Substitutions in a nanobody against an archaeal DUF302 protein

The target, a DUF302 domain-containing protein from Archaea: MNQSKIFFKETNKSTDEIVKRIKELAKEFGFIVRYNTNMVEEYKTHNVDVRPDMKYRTIMLCIPQKAYNSVISNSKRASLIMPKQISIYKDKDTKKTIISHLMIGSDFLKEVLPDDEMVQKSIPASCKKVVELIKLI

The starting nanobody, numbered sequentially rather than by an antibody scheme: EVQLVESGGGLVQPGGSLRLSCAASGYTVSDWRNGWYRQAPGKGREFVAAIRSDGDTSYADSVKGRFTISRDNSKNTVYLQMNSLRAEDTAVYYCAASPEGYYESPYWGQGTQVTVSS

The predicted pose of the binder on its target:
Amino acid sequence: MNQSKIFFKETNKSTDEIVKRIKELAKEFGFIVRYNTNMVEEYKTHNVDVRPDMKYRTIMLCIPQKAYNSVISNSKRASLIMPKQISIYKDKDTKKTIISHLMIGSDFLKEVLPDDEMVQKSIPASCKKVVELIKLI
Amino acid sequence: EVQLVESGGGLVQPGGSLRLSCAASGYTVSDWRNGWYRQAPGKGREFVAAIRSDGDTSYADSVKGRFTISRDNSKNTVYLQMNSLRAEDTAVYYCAASPEGYYESPYWGQGTQVTVSS
């Protein structure tokens, strides 16, 4: 996993069904669900006029002790200690629900943190684990 | 070496029918996502129809019930059957293909012109 890619999976399940399933699977994978955000409501709170049929959720998965240990071992990781985010978005064109995750590859990490060989391996491995979770939905 | 070649465009009267073909090479159409997009003069390219590797299909609201995407795996070809054509269907139609599971730039054909006029 040298190259960064966006993994996606399409489904006819609703965004609510997918959020529920992710919460169940997170427990099995040892993740905590940190943030479960309804992006449509966030936009409306800030006076954005959203499409009536828009569905968009974001969920952050975290292992808090690992995240904490990682950032205190190298403060430069603070910009890269990204929550393991899953995006759940109803596609305007196809009407399918898309579950997606940005998989950060080692090439990008070597570019931005060339001296941190551990993060160059650990972040790609964590992204792969999130994709394994998504495939079970 | 992925190549997509559209054919079957032309001039047709409103209410008429037309079938577009997309001959694919360099990949197997049943293994990938295949779709049709269109671009009217002065507008952006818009989604028309898609068929996924498992055969599942999707259509833009503006064409549902009138257009059908299909494929013939023995000919490695994707089709768009267009019925009940309207003036607003006038556009250059492009076929597109991409692998499943990861976003990347699709491969595009050169386009074929469809003109709906009395």
């Amino acid at each position: 996993m040298n190259q960064s890619k966006i993994f996606f999976k399409e489904t006819n399940k609703s965004t609510d069904e997918i959020v529920k399933r992710i919460k169940e699977l997170a427990k099995e994978f040892g993740f905590i669900v940190r943030y479960n955000t309804n992006m449509v409501e966030e936009y409306k709170t800030h006076n954005v006029d959203v499409r009536p049929d828009m569905k968009y959720r974001t969920i952050m998965l975290c292992i808090p002790q690992k995240a904490y240990n990682s950032v205190i071992s190298n403060s430069k990781r603070a910009s890269l200690i990204m929550p393991k985010q899953i995006s759940i978005y109803k596609d305007k064109d196809t009407k399918k629900t898309i579950i997606s995750h940005l998989m950060i590859g080692s090439d990008f990490l070597k570019e931005v943190l060339p001296d941190d060989e551990m993060v160059q391996k650990s972040i790609p491995a964590s992204c792969k684990k999130v994709v394994e979770l998504i495939k079970l939905i | 070496e992925v190549q997509l070649v559209e054919s079957g465009g032309g001039l047709v009267q409103p209410g008429g029918s037309l079938r577009l073909s997309c001959a694919a090479s360099g990949y197997t159409v049943s293994d990938w996502r295949n779709g049709w997009y269109r671009q009217a003069p002065g507008k952006g390219r818009e989604f028309v129809a898609a068929i996924r590797s498992d055969g599942d299909t999707s259509y833009a609201d503006s064409v549902k019930g009138r257009f059908t995407i299909s494929r013939d795996n023995s000919k490695n070809t994707v089709y768009l059957q267009m019925n009940s054509l309207r003036a607003e269907d006038t556009a250059v139609y492009y076929c597109a293909a991409s692998p499943e599971g990861y976003y990347e730039s699709p491969y595009w054909g050169q386009g074929t012109q469809v003109t709906v006029s009395s």

Every structure and every effect on binding here is a computational prediction, and none is measured.

Problem: Does changing binder serine 98 to arginine improve the modelled fit with the target?

Solution: No, predicted binding worsens. Ser98, in CDR3, has no consistent contact with the target, and the arginine mutant cannot be placed reliably, so the contacts leave the decline unexplained. The starting design remains the running best.

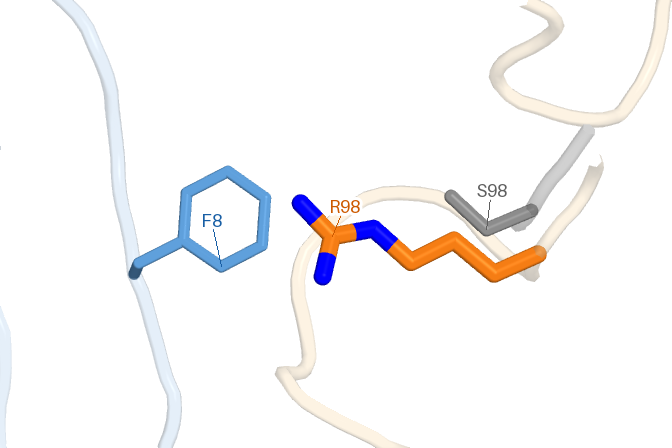
Binder serine 98 to arginine near target Phe8, with the old side chain gray, the new one orange and the target blue. These views use one predicted model apiece and draw its polar contacts as dashes; the text follows the consensus of the predictions, so the two can differ.

Problem: Imagine a binder that differs from the running best only by tyrosine 103 to arginine. How would its predicted affinity compare?

Solution: Predicted affinity is far lower, and the mutant is dropped. Tyr103 in CDR3 makes a backbone-to-backbone hydrogen bond with target Ile6 and rests against target Ile6 and Phe8. With arginine, no dependable complex emerges. A flexible, charged side chain is probably a poor replacement for a ring on these nonpolar strand residues.

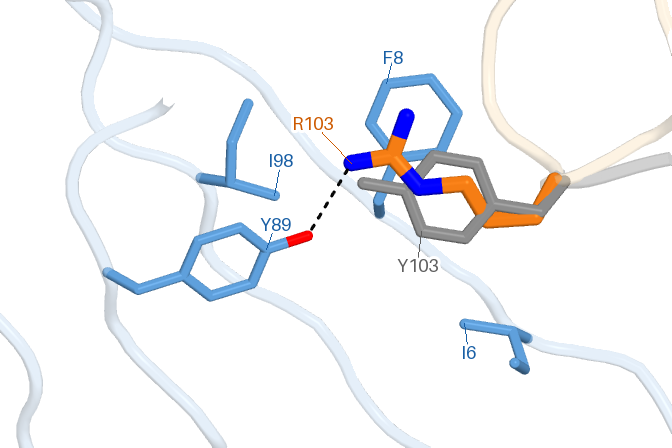
Binder tyrosine 103 to arginine, with target Ile6, Phe8, Tyr89 and Ile98.

Problem: For the binder's arginine 52 to serine mutant, which way does predicted binding move?

Solution: Downward: predicted binding deteriorates, and the running best stands. Arg52 in CDR2 lies against target Glu10 and Lys96 and forms a salt bridge with the glutamate. Serine keeps none of this, presumably because it is too short. Binder Glu100 also ends up near target Glu10, where the like charges may repel.

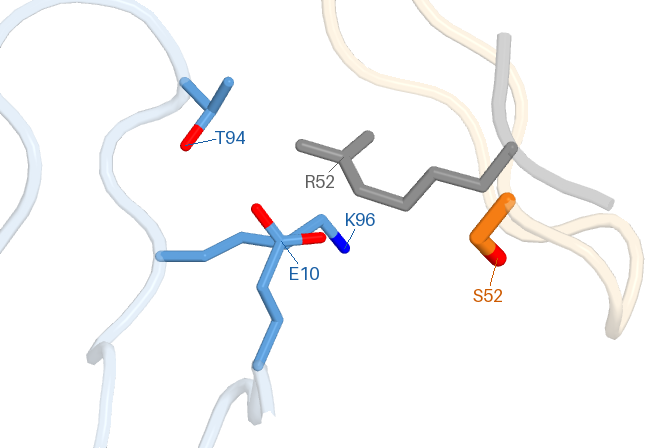
Binder arginine 52 to serine, with target Glu10, Thr94 and Lys96.

Problem: After arginine 52 to lysine and tyrosine 102 to aspartate, is the binder expected to attach better?

Solution: No, it is expected to attach far less well, and neither substitution is kept. In the running best, Arg52 pairs with target Glu10, while Tyr102 in CDR3 covers target Lys5, Phe7 and Met103. The mutant's position on the target is uncertain. Lysine preserves a positive charge, whereas aspartate brings a small acid to a largely nonpolar patch. That makes aspartate the likelier cause, though the two are not separated.

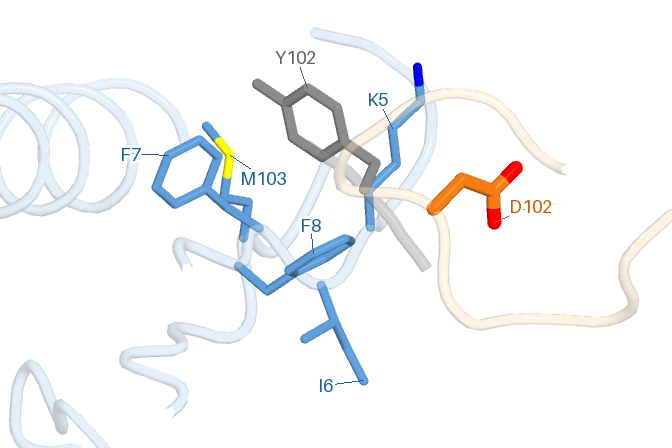
Binder tyrosine 102 to aspartate, overlaid on the earlier pose, with target Lys5, Phe7 and Met103.

Problem: Summarise the predicted consequence of changing binder serine 58 to tyrosine.

Solution: Greatly reduced predicted binding, so serine stays. Ser58 in CDR2 sits against Thr94 in a target loop, and the mutant finds no convincing binding arrangement. There may be too little room here for an aromatic ring.

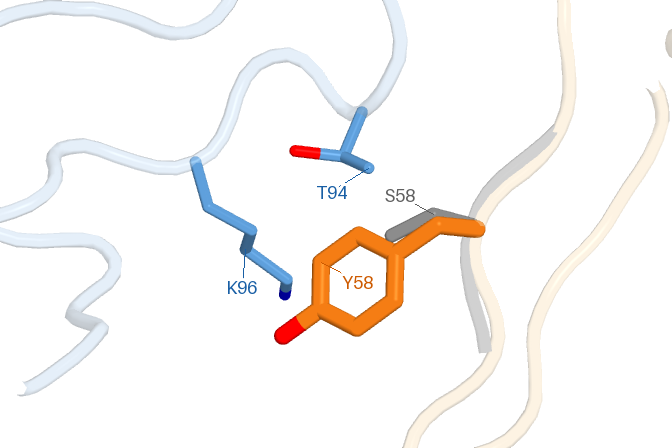
Binder serine 58 to tyrosine, overlaid on the earlier pose, with target Thr94 and Lys96.

Problem: Is predicted binding better after changing binder serine 58 to threonine and tyrosine 102 to aspartate, or not?

Solution: It is predicted to be much worse, and the pair is dropped. Ser58 touches target Thr94 and Tyr102 meets target Lys5, Phe7 and Met103, but the replacements' contacts cannot be assigned. This second setback with Asp102 adds to the suspicion that the position needs its ring, although threonine's extra methyl group could also contribute.

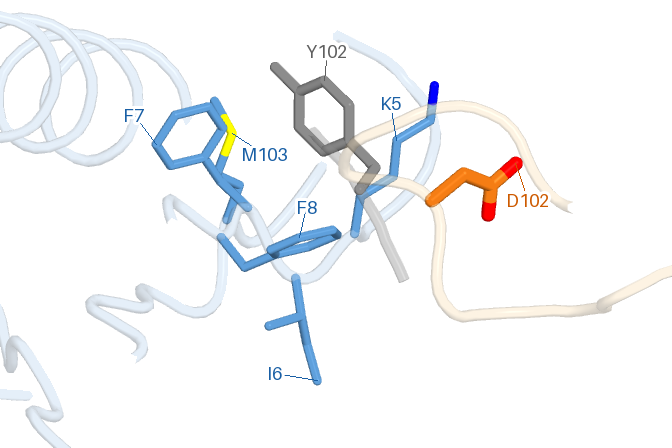
Binder tyrosine 102 to aspartate, superposed on the earlier pose, with target Lys5 through Phe8 and Met103.

Problem: Does changing binder arginine 33 to lysine and tyrosine 102 to arginine improve modelled complementarity?

Solution: No, predicted binding worsens sharply, and the starting design is still the running best. Arg33 in CDR1 leans on target Phe8 and forms a salt bridge with target Glu10. The mutant yields no trustworthy complex. The patch under Tyr102 may suit a positive side chain no better than a negative one, but the share due to Lys33 is unknown.

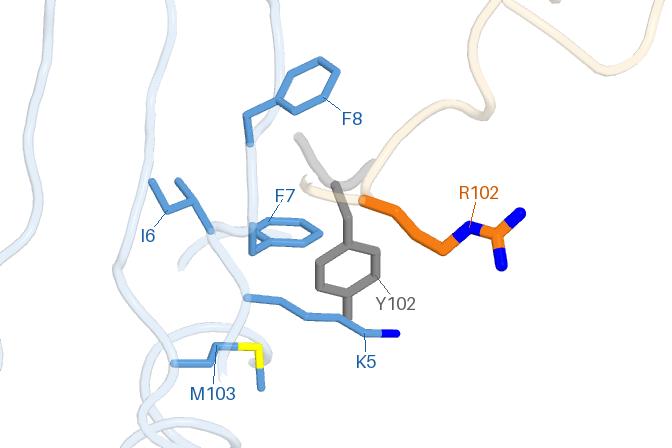
Binder tyrosine 102 to arginine, overlaid on the earlier pose, with target Lys5, Phe7 and Met103.

Problem: Suppose the binder differs from the running best only by arginine 52 to tyrosine. How would its computed affinity compare?

Solution: Computed affinity is higher, and this mutant becomes the running best. Tyr52 gives up the salt bridge yet still lies against target Glu10 and Lys96. Together with the serine result, this suggests that reach and packing matter more here than charge. A neutral ring may also be a better neighbour than arginine for the target's positive Lys96.

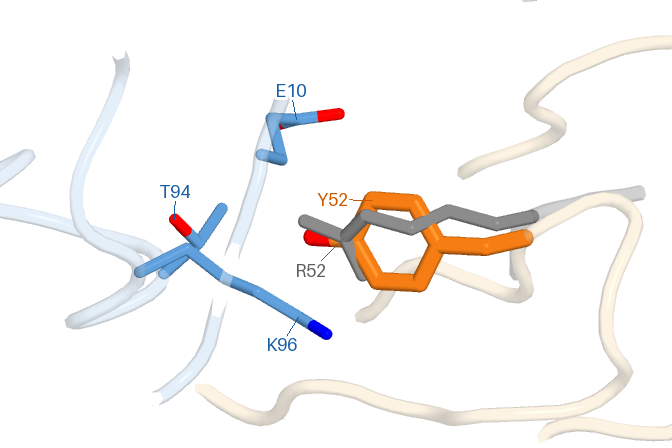
Binder arginine 52 to tyrosine, with target Glu10, Thr94 and Lys96.

Problem: For binder serine 98 to arginine with tyrosine 102 to tryptophan, give the direction of any predicted change.

Solution: Upward: predicted binding improves, and both substitutions join Tyr52 in the running best. Arg98 forms a salt bridge with target Glu10, where serine had no stable contact. The larger ring of Trp102 retains target Lys5, Phe7 and Met103 and adds the nonpolar Met1, Ile6 and Val131. Elsewhere, binder Tyr52 gains a hydrogen bond to target Glu10, while binder Arg33 and Tyr103 lose their packing against target Phe8 and Ile6, respectively.

Neither substitution can take sole credit. Arg98 lowers predicted binding in the starting design, so either Trp102 outweighs its cost or it fits better in its new surroundings, perhaps because Arg52 no longer competes for the glutamate.

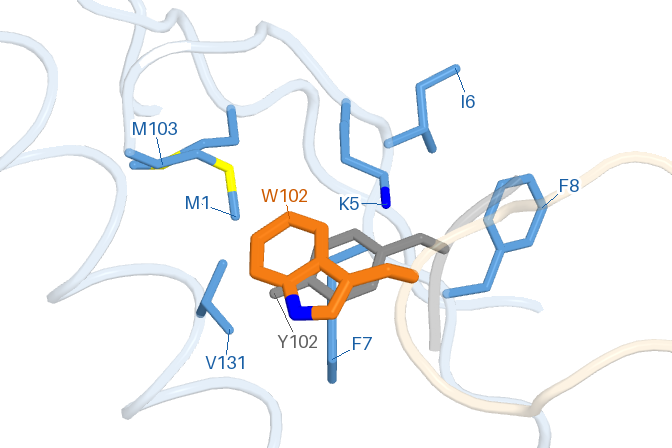
Binder tyrosine 102 to tryptophan, with target Met1, Lys5, Ile6, Phe7, Met103 and Val131.

Problem: Could you say whether the binder is expected to attach better after glycine 101 to asparagine?

Solution: It is expected to attach much less well, so glycine stays. Gly101 in CDR3 shares a backbone hydrogen bond with target Phe8. Asparagine preserves it, adds a hydrogen bond to the same backbone and touches target Phe7. Binder Tyr103 regains its packing against target Ile6, but binder Trp102 loses target Val131. These contacts do not readily explain so large a drop; possibly a side chain here strains the loop and shifts the tryptophan.

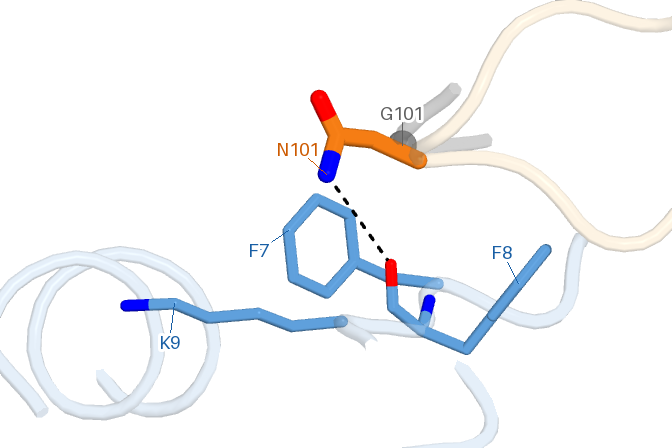
Binder glycine 101 to asparagine, with target Phe7, Phe8 and Lys9.

Problem: Sum up what changing binder tyrosine 59 to asparagine does to predicted binding.

Solution: Predicted binding is essentially unaltered, and the running best keeps its tyrosine. Either residue at this CDR2 position only grazes target Asp93, so the side chain probably contributes little to the interface.

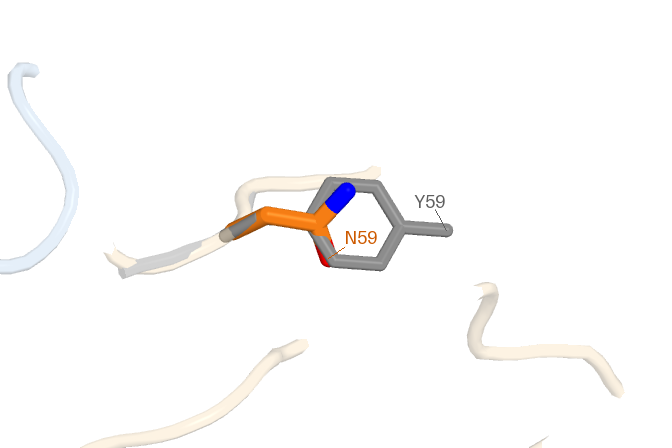
Binder tyrosine 59 to asparagine, with no target residue near enough to draw.

Problem: Is computed binding better after changing binder tyrosine 52 to asparagine, or not?

Solution: No, computed binding is far worse, and Tyr52 is retained. The tyrosine hydrogen-bonds to target Glu10 and presses against both it and target Lys96, whereas the asparagine mutant has no well-defined placement. As with serine, a short polar side chain seems unable to supply the packing.

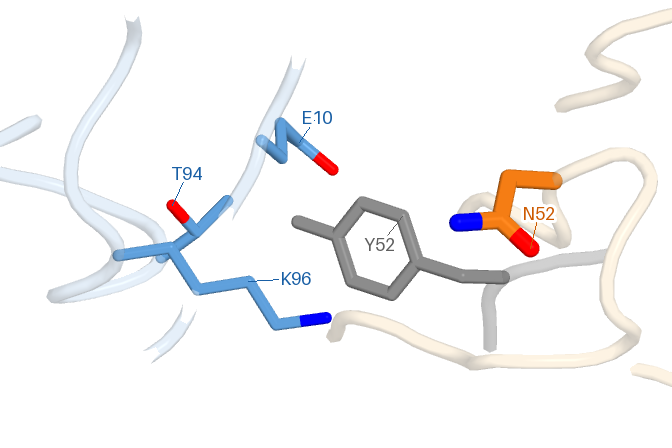
Binder tyrosine 52 to asparagine, with target Glu10, Thr94 and Lys96.

Problem: Does changing binder serine 58 to lysine and tryptophan 102 to leucine improve the modelled interface?

Solution: No, predicted binding falls steeply, and both are discarded. In the running best, Ser58 touches target Thr94 and hydrogen-bonds to its backbone, while Trp102 spreads over the patch that includes target Phe7, Met103 and Val131. The mutant's contacts are too uncertain to read. Lysine may be too long for the first site, or leucine too small for the second despite being hydrophobic.

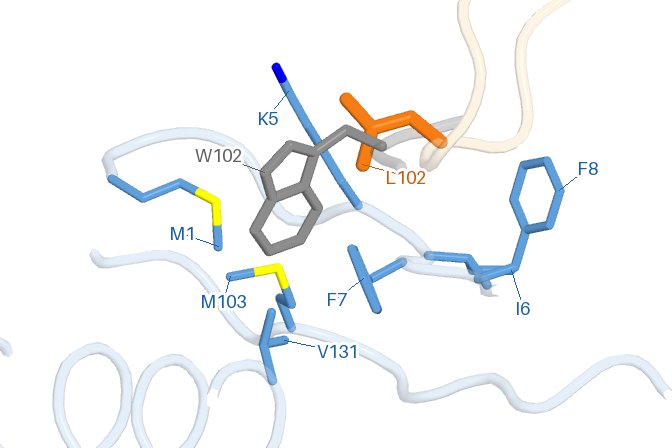
Binder tryptophan 102 to leucine, with target Met1, Lys5, Phe7, Met103 and Val131.

Problem: Picture the running best with only its arginine 33 changed to threonine. How would predicted affinity compare?

Solution: Predicted affinity is higher, and Thr33 is carried forward. The salt bridge from Arg33 to target Glu10 gives way to a faint touch, and binder Tyr52 loses its hydrogen bond and packing with that glutamate. Lost contacts alone do not explain a gain. One possibility is that binder Arg98 already satisfies the glutamate, so removing a second arginine eases crowding and repulsion.

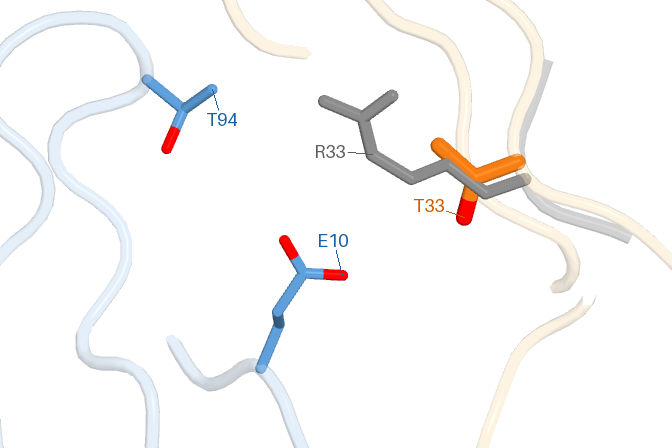
Binder arginine 33 to threonine, with target Glu10 and Thr94.

Problem: With binder proline 99 to serine and glycine 101 to histidine, in which direction does predicted binding go?

Solution: Predicted binding goes steeply downward, and the running best is unchanged. Pro99 in CDR3 brushes target Phe8 and Gly101 bonds to its backbone, but neither replacement holds a consistent contact. Binder Trp102 also loses target Met1 and Val131. Removing proline's rigidity, adding bulk in place of glycine, or both may reshape the loop.

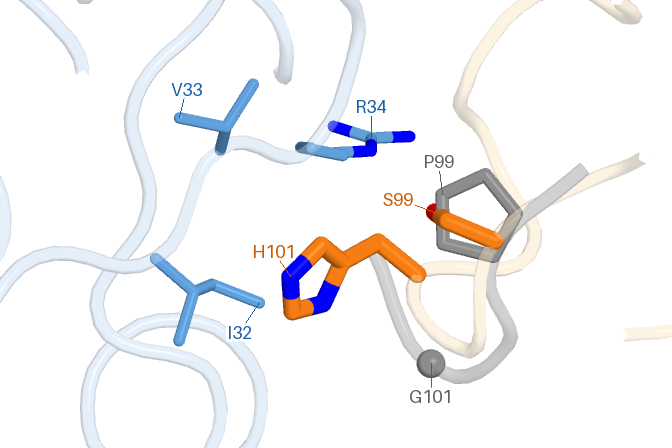
Binder proline 99 to serine and glycine 101 to histidine, with the earlier binder overlaid on the new pose near target Ile32, Val33 and Arg34.

Problem: After serine 58 to histidine and glycine 101 to phenylalanine, is the binder expected to attach better than before?

Solution: No, it is expected to attach far more weakly, and neither substitution is kept. Ser58 and Gly101 hydrogen-bond to the target backbone at Thr94 and Phe8, respectively, and with rings in their place no credible complex appears. Both sites probably need a small residue to approach so closely, though this mutant cannot show which matters more.

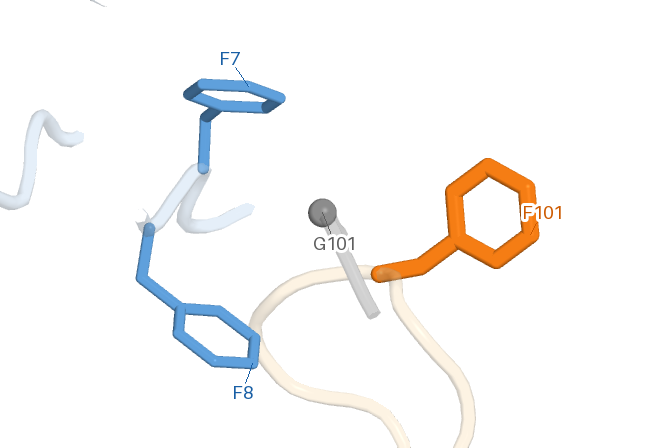
Binder glycine 101 to phenylalanine, overlaid on the earlier pose, with target Phe7 and Phe8.

The best design overall combines arginine 33 to threonine, arginine 52 to tyrosine, serine 98 to arginine and tyrosine 102 to tryptophan. It is predicted to bind far better than the starting nanobody, and its interface is modelled with confidence.

Its sequence: EVQLVESGGGLVQPGGSLRLSCAASGYTVSDWTNGWYRQAPGKGREFVAAIYSDGDTSYADSVKGRFTISRDNSKNTVYLQMNSLRAEDTAVYYCAARPEGWYESPYWGQGTQVTVSS

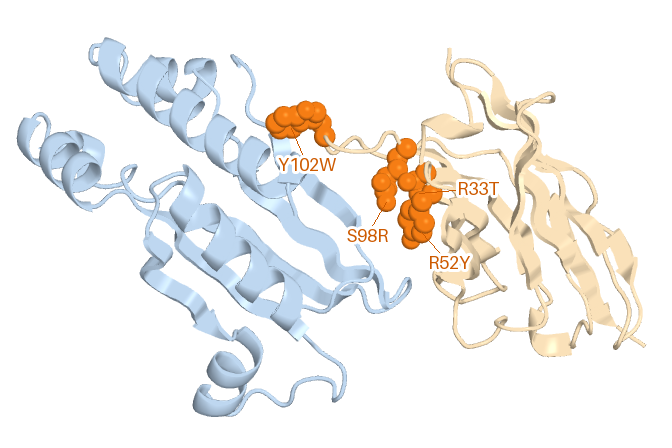
The whole final complex, with the target pale blue, the binder pale orange and the side chains that differ from the start as orange spheres.

Against this target, the predictions favor a CDR3 that pairs with the target's strand and covers the nonpolar surface around it. Binder Gly101 and Tyr103 make backbone hydrogen bonds with target Phe8 and Ile6, and the tyrosine rests on both. A large aromatic suits binder position 102, where tryptophan spans target Met1, Lys5, Ile6, Phe7, Met103 and Val131. One arginine appears to be enough for target Glu10: binder Arg98 supplies the salt bridge and also lies against target Phe8, with a small neutral threonine at binder position 33.

Around target residues 93 to 96, the predictions favor binder Tyr52 against target Lys96 and a small binder Ser58 bonded to the backbone of target Thr94. Binder Phe47, in the framework, contacts target Asp93 and Thr94, and binder Asp56 forms a salt bridge with target Lys96 and a hydrogen bond with target Asn12, though no mutant tests either position.

The predictions disfavor short polar residues at binder position 52, arginine at 103, bulk at 58 and replacement of Gly101. Charged or smaller residues at 102 also look best avoided, although that evidence comes only from double mutants.